Side-chain replacements in a minibinder against a Nitrospiraceae response regulator receiver protein

The target is a response regulator receiver protein from Nitrospiraceae, possibly one domain of a longer chain. Its site is a helical surface, mixing nonpolar side chains with lysines, and a neighboring strand.

Target sequence: MVLSILVVDDSKTARFMLKKELLSIITGKDVVFTDGASGKEALDMCLNNKYDVIFLDLTMPDMTGYNVLETLQKQGVKTNTIVVSADIQPGVEEKVKTLGAIGYCKKPFSRQVLVTLLEGNNLL

Starting binder, 75 residues: SKEEEEERRQIKRYRKAMLAAVKELENDPDFRNPALVAKLRAGANSLTLQLYKLTVKFLKEQLEDNRKRRERRGQ

Modelled complex:
Amino acid sequence: MVLSILVVDDSKTARFMLKKELLSIITGKDVVFTDGASGKEALDMCLNNKYDVIFLDLTMPDMTGYNVLETLQKQGVKTNTIVVSADIQPGVEEKVKTLGAIGYCKKPFSRQVLVTLLEGNNLL
Amino acid sequence: SKEEEEERRQIKRYRKAMLAAVKELENDPDFRNPALVAKLRAGANSLTLQLYKLTVKFLKEQLEDNRKRRERRGQ
């Protein structure tokens, strides 16, 4: 069984660190990663492809992750999106869930939080 | 089996490539992330094949980014 994961962040290092951690956690399945380097790339990919889970950063120079989620919601496109963000302001988790995210993980991310999110969504 | 032997060969090849890339980055005067590379060196002996492949790809991208910075400076 192959798990298709989209990783969206404008930082190559951030995408690498998340993929590395996900590969250490997901051991019973093969994983295929797709990289999105911008909000517009992410939106196009989500509109044209299906992924088992999407990890979406909120802060990107062209288009915020909030705008990506909002656009997908307005177009009726359902996704399994987990937001990964350095934004520590109160209400971020509630806001992304209102926009259709299935989970939220604060940067620097915790292995245990990632495990909990993946288990809770039957991705392990 | 032949599949297990091939995987062992690929792990050895990618581990060697990973360590060579780490050494090159550690010696690069434009290197910007020595703590990350030190962590990668410390863990280099016990990765899965997929993790070795992911890591080698990332390190080669860092080396290419450094080369491009040097070219923009005329070095």

The binder's second helix initially places Leu36 against target Met17 and Leu40 against target Phe16. From its third helix, Leu51, Leu54, Thr55 and Phe58 together cover target Thr13, Phe16, Lys19, Lys20 and Leu23. Binder Gln50 touches target Leu23 and hydrogen bonds to the Val31 backbone, while binder Asp65 forms a salt bridge with target Lys12.

All structures and effects on binding are computed, and none has been measured. Each step applies its replacements to the current lead, the best binder design so far.

In step 1, changing phenylalanine 58 to alanine and aspartate 65 to asparagine is predicted to yield a far looser binder. No reliable bound arrangement emerges. The pair removes both the ring against target Thr13 and Phe16 and the charge paired with target Lys12, so the two losses cannot be weighed separately.

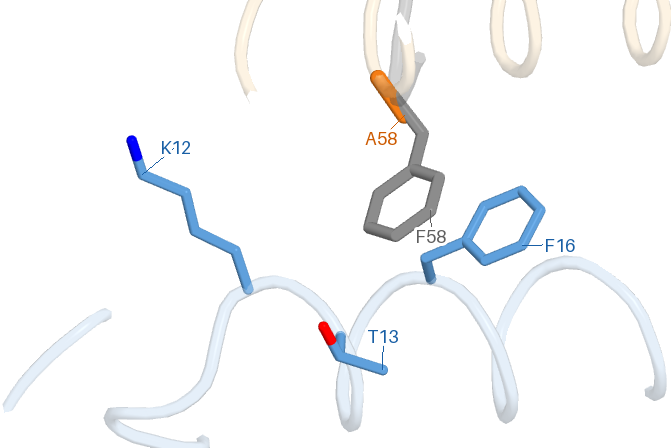
Phenylalanine 58 to alanine, overlaid on the earlier pose, with the old side chain gray, the new one orange and target Lys12, Thr13 and Phe16 blue. Only one of the repeated predictions is pictured each time, with dashes for its possible hydrogen bonds; only those that persist from model to model count as bonds in the text.

In step 2, phenylalanine 58 to leucine leaves the binder much weaker in the model. Leucine is still hydrophobic, yet the complex is no longer placed with confidence. Target Thr13 and Phe16 probably need a broad, flat partner that a smaller, branched side chain cannot supply.

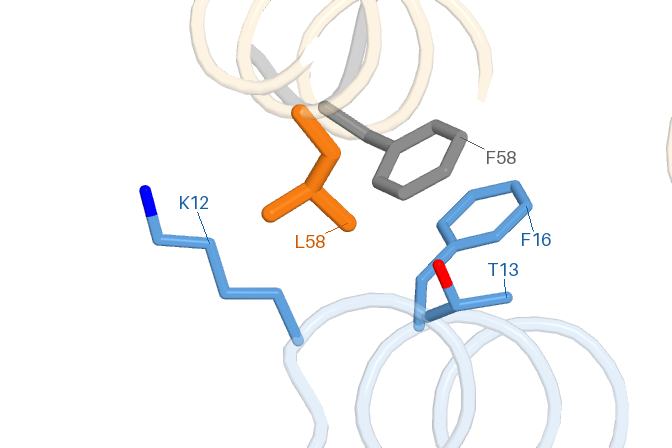
Phenylalanine 58 to leucine, with target Lys12, Thr13 and Phe16.

Checked in silico, step 3, leucine 54 to tyrosine with lysine 57 to isoleucine, looks like a large downgrade. Binder Leu54 had sat among target Phe16, Lys19, Lys20 and Leu23, while Lys57 had no persistent partner. The variant has no dependable binding mode. Tyrosine may crowd this position, although the isoleucine could also be responsible.

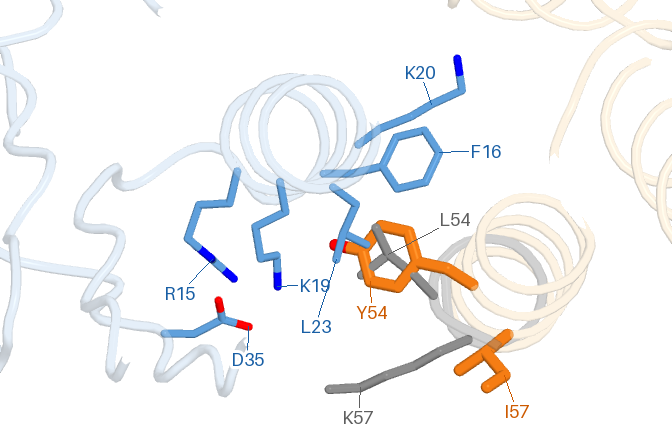
Leucine 54 to tyrosine and lysine 57 to isoleucine, with target Arg15, Phe16, Lys19, Lys20, Leu23 and Asp35.

For the phenylalanine 58 to glutamate variant of step 4, predicted affinity declines sharply. The model finds no convincing complex. Despite the target lysines nearby, a carboxylate is presumably costly to bury against target Phe16 and cannot reproduce the ring's packing.

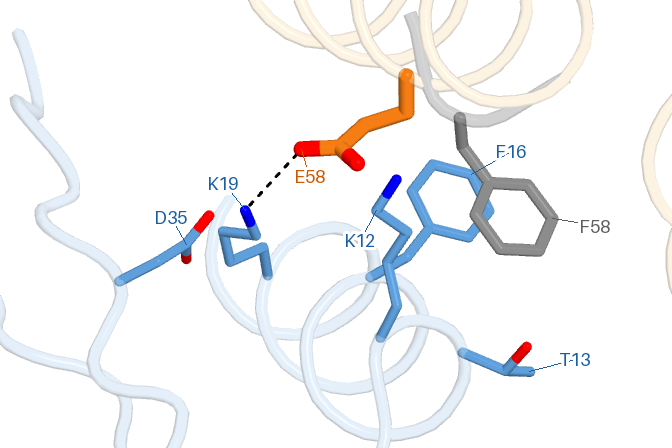
Phenylalanine 58 to glutamate, with target Lys12, Thr13, Phe16, Lys19 and Asp35.

Lysine 39 to glutamate, applied in step 5, yields a tighter binder in the model. The lysine, on the second helix, had no lasting contact with the target, whereas glutamate forms a salt bridge with target Lys20. Offering an opposite charge in place of a like one probably explains the gain. This variant becomes the current lead.

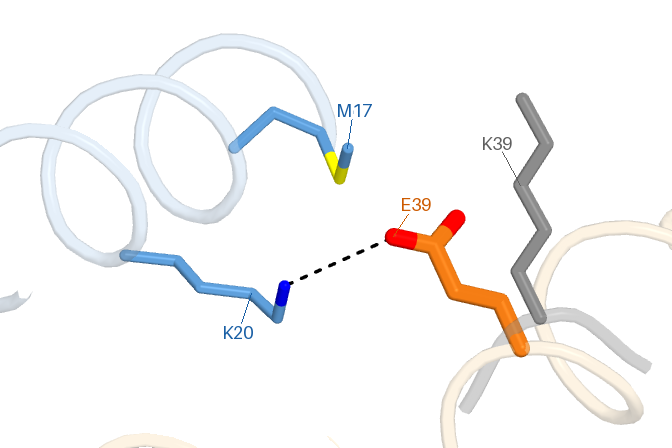
Lysine 39 to glutamate, with target Met17 and Lys20.

In step 6, alanine 17 to glutamate is expected to leave the binder about as good as before. Neither side chain engages the target from this position on the first helix, so the added charge finds no partner there. Alanine stays.

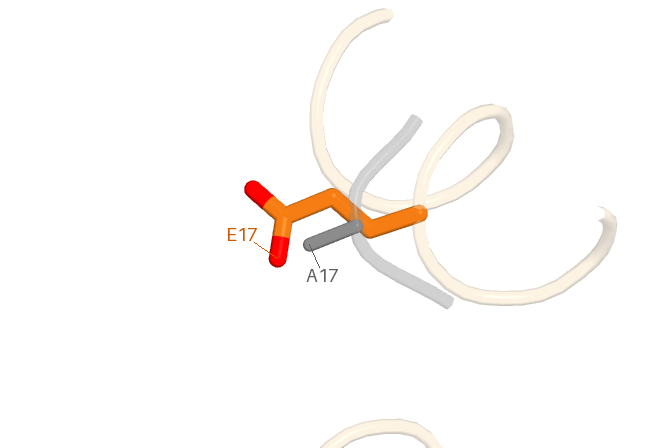
Alanine 17 to glutamate, with no target residue near enough to draw.

By computation, step 7, leucine 51 to phenylalanine, looks neutral. The leucine lies against target Lys20 and Leu23, but the ring keeps only Lys20. Binder Leu40 also loses target Phe16, and binder Leu54 loses target Lys20. The extra bulk seems to rearrange the packing without net benefit, and it is not adopted.

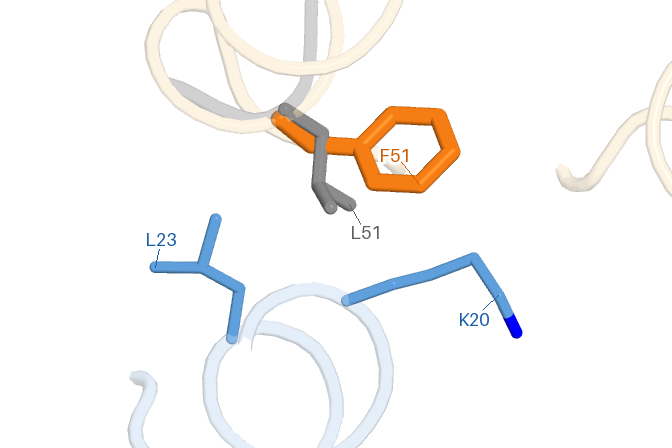
Leucine 51 to phenylalanine, with target Lys20 and Leu23.

For the phenylalanine 58 to tryptophan variant of step 8, predicted affinity improves greatly. Tryptophan preserves the packing against target Thr13 and Phe16 and adds a hydrogen bond to Thr13. Binder Glu61 now meets target Lys12, while binder Leu54 gives up target Lys20. The indole plausibly suits this partly polar patch because it combines a wide aromatic face with a hydrogen bond donor. Trp58 joins Glu39 in the current lead.

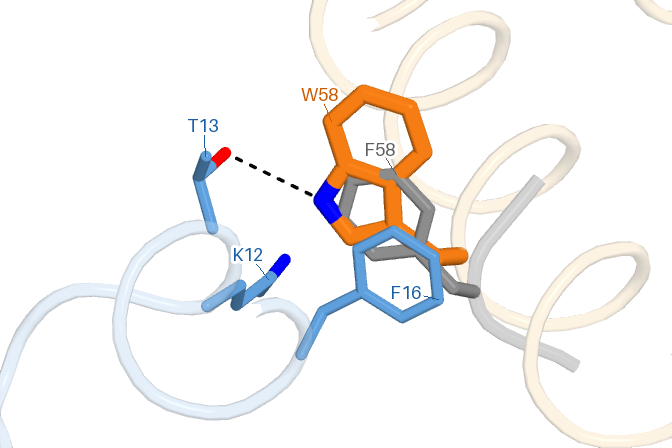
Phenylalanine 58 to tryptophan, with target Lys12, Thr13 and Phe16.

Asparagine 33 to histidine, applied in step 9, yields a binder predicted to match the current lead. The asparagine, in a loop, only grazes target Thr13, and the histidine ring rests against it more fully. That added contact is apparently too little by itself, and the lead is unchanged.

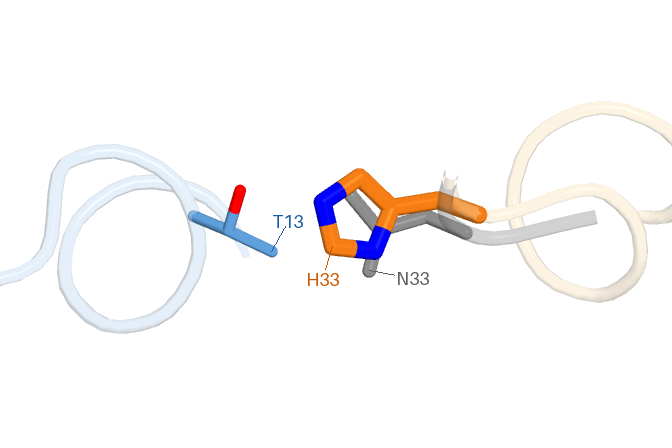
Asparagine 33 to histidine, with target Thr13.

In step 10, glutamate 3 to alanine leaves modeled binding essentially as it was. The position lies near the start of the first helix, and neither residue holds a contact with the target, which fits the lack of effect. The replacement is not kept.

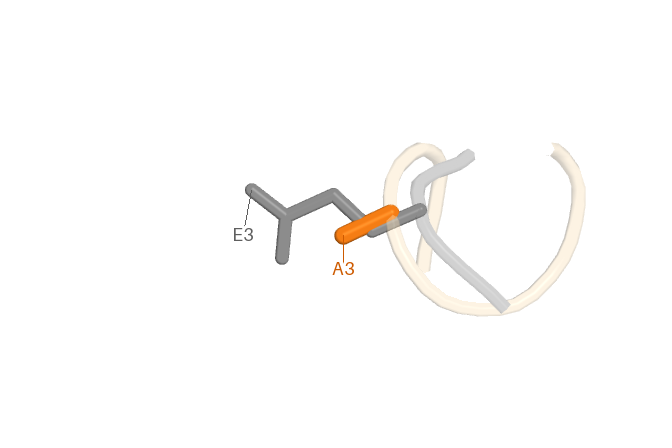
Glutamate 3 to alanine, with no target residue in drawing range.

Examined in silico, step 11, methionine 18 to alanine, looks like a downgrade. Neither residue has a steady partner on the target, so the contacts do not explain the result. Methionine may help the first helix support the rest of the binder's fold, and it is retained.

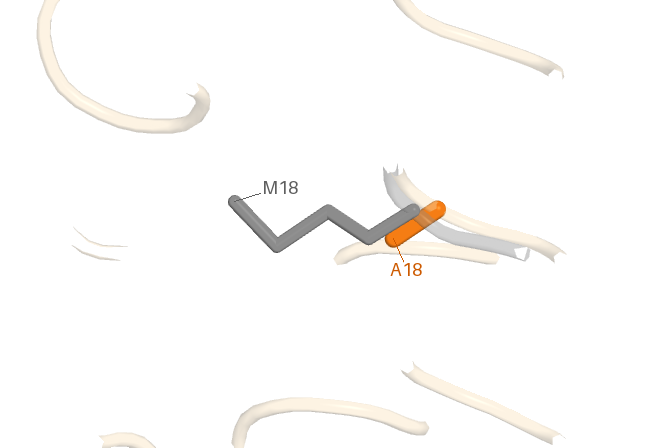
Methionine 18 to alanine, with no target residue close enough to show.

For the leucine 54 to methionine variant of step 12, computed affinity holds steady. In the current lead the leucine touches target Phe16 and Lys19, and methionine additionally reaches target Leu23 and Phe33. The cost of ordering a more flexible chain may offset the wider reach. Leucine remains in place.

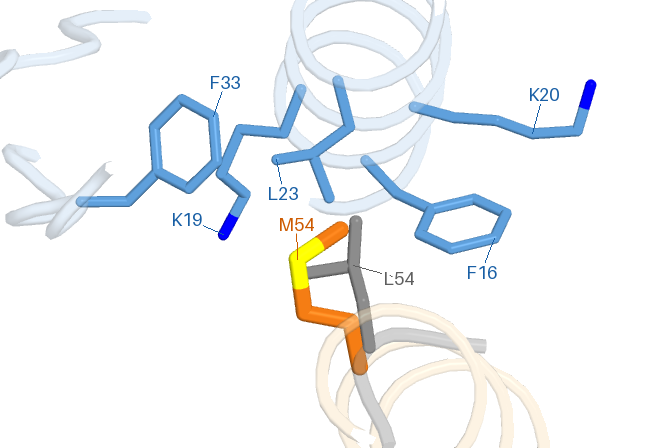
Leucine 54 to methionine, with target Phe16, Lys19, Lys20, Leu23 and Phe33.

Threonine 55 to tyrosine and tryptophan 58 to phenylalanine, applied together in step 13, are predicted to yield a far looser binder. Tyr55 keeps target Phe16 and adds Lys20, while Phe58 keeps its packing but lacks the hydrogen bond to target Thr13. Binder Leu54 gains target Lys20 and Leu23, but on the second helix Leu36 loses target Met17, and Leu40 loses target Phe16 and Lys20. Step 8 suggests that giving up tryptophan accounts for some of the decline. The tyrosine may also displace the second helix, but its effect is not isolated.

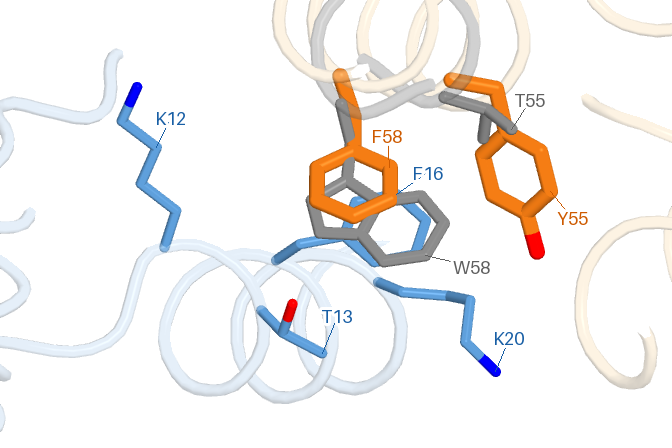
Tryptophan 58 to phenylalanine and threonine 55 to tyrosine, with target Lys12, Thr13, Phe16 and Lys20.

In step 14, tryptophan 58 to tyrosine leaves a much weaker predicted binder. Tyrosine still lies against target Thr13 and Phe16 and still hydrogen bonds to Thr13, while target Lys20 trades contact with binder Leu40 for Leu54. Such similar contacts do not readily explain so large a drop. The size and shape of the indole seem to matter beyond the mere presence of a hydrogen bond.

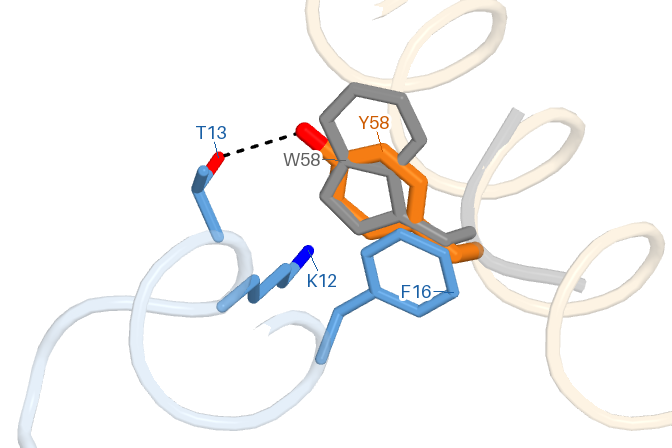
Tryptophan 58 to tyrosine, with target Lys12, Thr13 and Phe16.

In the model, step 15, asparagine 33 to histidine with leucine 47 to methionine, looks like an upgrade. Both are loop positions. Where asparagine only brushed target Thr13, histidine packs against it and forms a hydrogen bond. Residue 47 has no stable target contact before or after, but binder Leu54 gains target Leu23 and Phe33. Since histidine alone was neutral in step 9, methionine probably contributes indirectly, either by itself or in concert with it. Both replacements enter the current lead.

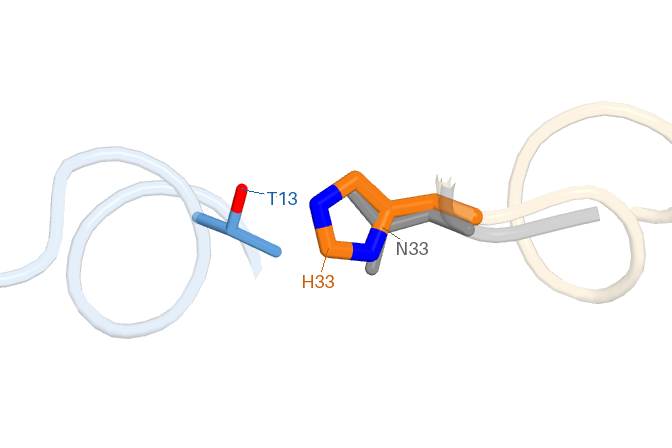
Asparagine 33 to histidine, shown beside target Thr13.

For the glutamate 61 to aspartate variant of step 16, expected affinity is about unchanged. Both acidic side chains rest against target Lys12 from the third helix, which suggests that this contact tolerates a shorter chain. The current lead keeps glutamate.

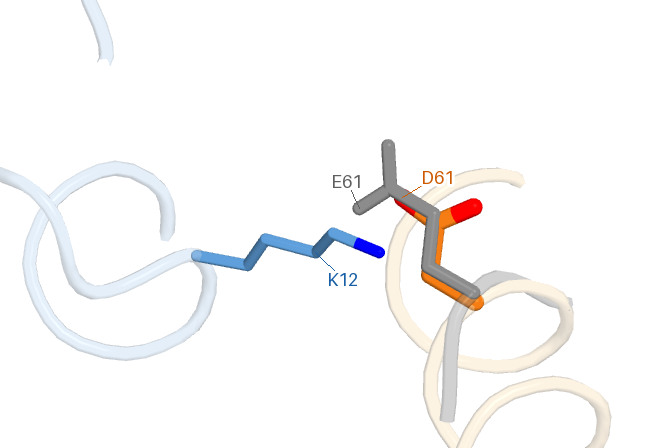
Glutamate 61 to aspartate, with target Lys12.

Glutamate 39 to lysine and leucine 54 to glycine, applied in step 17, yield a far looser binder by computation. The bound position becomes uncertain. One replacement removes the salt bridge to target Lys20, and the other removes the side chain that met target Phe16, Lys19, Leu23 and Phe33. Glycine also tends to destabilize helices. The starting design docked with Lys39, which casts suspicion on the glycine without isolating it.

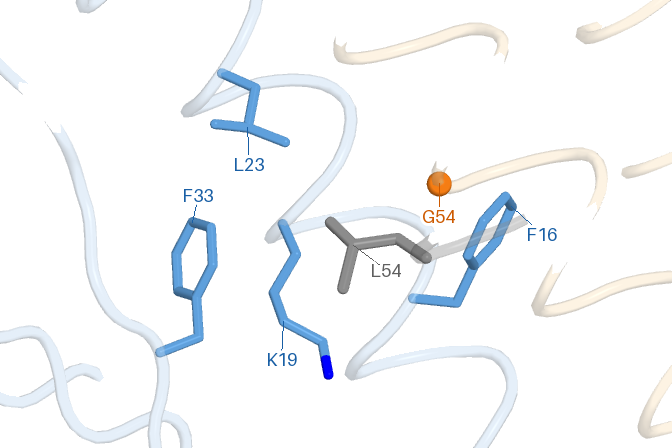
Leucine 54 to glycine, with target Phe16, Lys19, Leu23 and Phe33.

In step 18, glutamate 39 to tyrosine is predicted to leave the binder much weaker. The salt bridge to target Lys20 gives way to a glancing contact, and binder Leu40 loses that lysine as well. Together with step 5, this implies that negative charge is what makes position 39 useful.

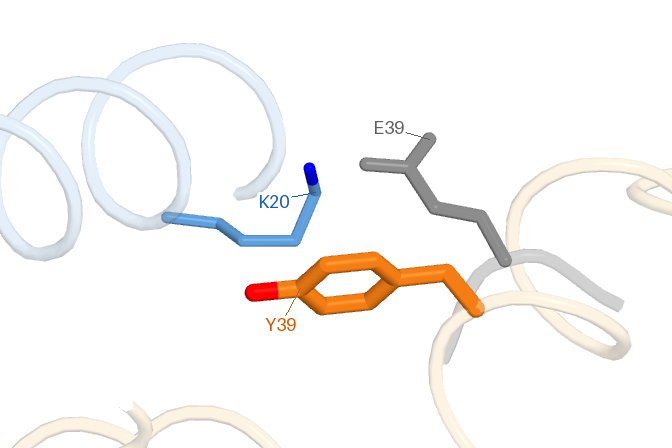
Glutamate 39 to tyrosine beside target Lys20, with the earlier binder overlaid on the new pose.

Checked in silico, step 19, leucine 54 to tryptophan with glutamine 62 to alanine, looks like a severe downgrade. Leu54 had fitted among target Phe16, Lys19, Leu23 and Phe33, whereas Gln62 scarcely reached target Thr13. The variant gives no trustworthy complex. Crowding by a large ring would agree with step 3, but in both steps a second replacement clouds the cause.

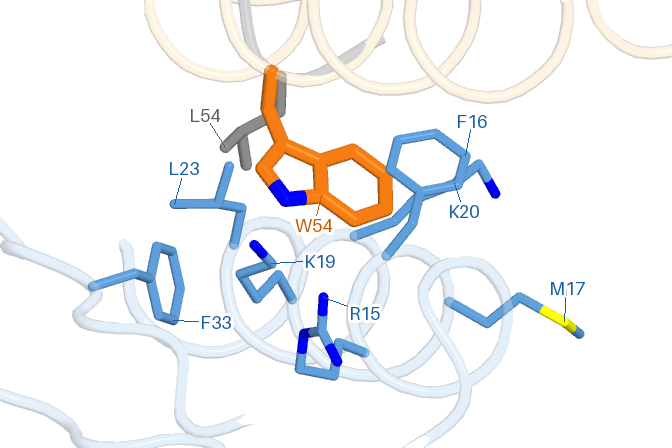
Leucine 54 to tryptophan, overlaid on the earlier pose, with target residues including Phe16, Lys19, Lys20, Leu23 and Phe33.

The best design overall is the lead from step 15, which carries asparagine 33 to histidine, lysine 39 to glutamate, leucine 47 to methionine and phenylalanine 58 to tryptophan. It is predicted to bind far better than the starting design, and its interface is modeled with confidence.

Final binder sequence: SKEEEEERRQIKRYRKAMLAAVKELENDPDFRHPALVAELRAGANSMTLQLYKLTVKWLKEQLEDNRKRRERRGQ

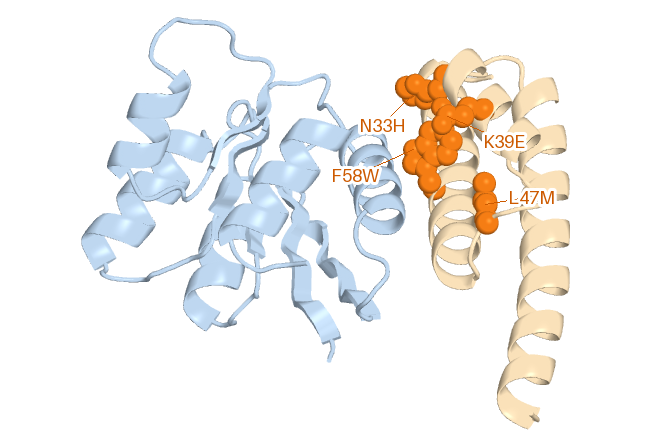
The whole final complex, with the target pale blue, the binder pale orange and the side chains that differ from the start as orange spheres.

The predictions favor a binder that surrounds target Phe16 with largely nonpolar side chains and meets the nearby lysines with acids. Tryptophan is the best residue tried at binder position 58, where it covers target Thr13 and Phe16 and hydrogen bonds to the threonine. Position 54 suits a medium-sized hydrophobic residue, leucine or methionine. Binder Leu36, Leu40, Leu51 and Thr55 complete the packing, and Gln50 holds the backbone of target Val31.

Around this core, the models favor glutamate at binder position 39, opposite target Lys20, and the pairing of His33 with Met47 in the loops. Binder Glu61 and Asp65 face target Lys12. In the final model binder Lys57 forms a salt bridge with target Asp35, although it also lies near the like charge of target Lys19. The predictions disfavor smaller or charged residues at 58, lysine or tyrosine at 39, and trimming binder Met18 to alanine even though it has no steady target contact. On the less certain evidence of paired replacements, they also argue against glycine or large aromatic rings at 54.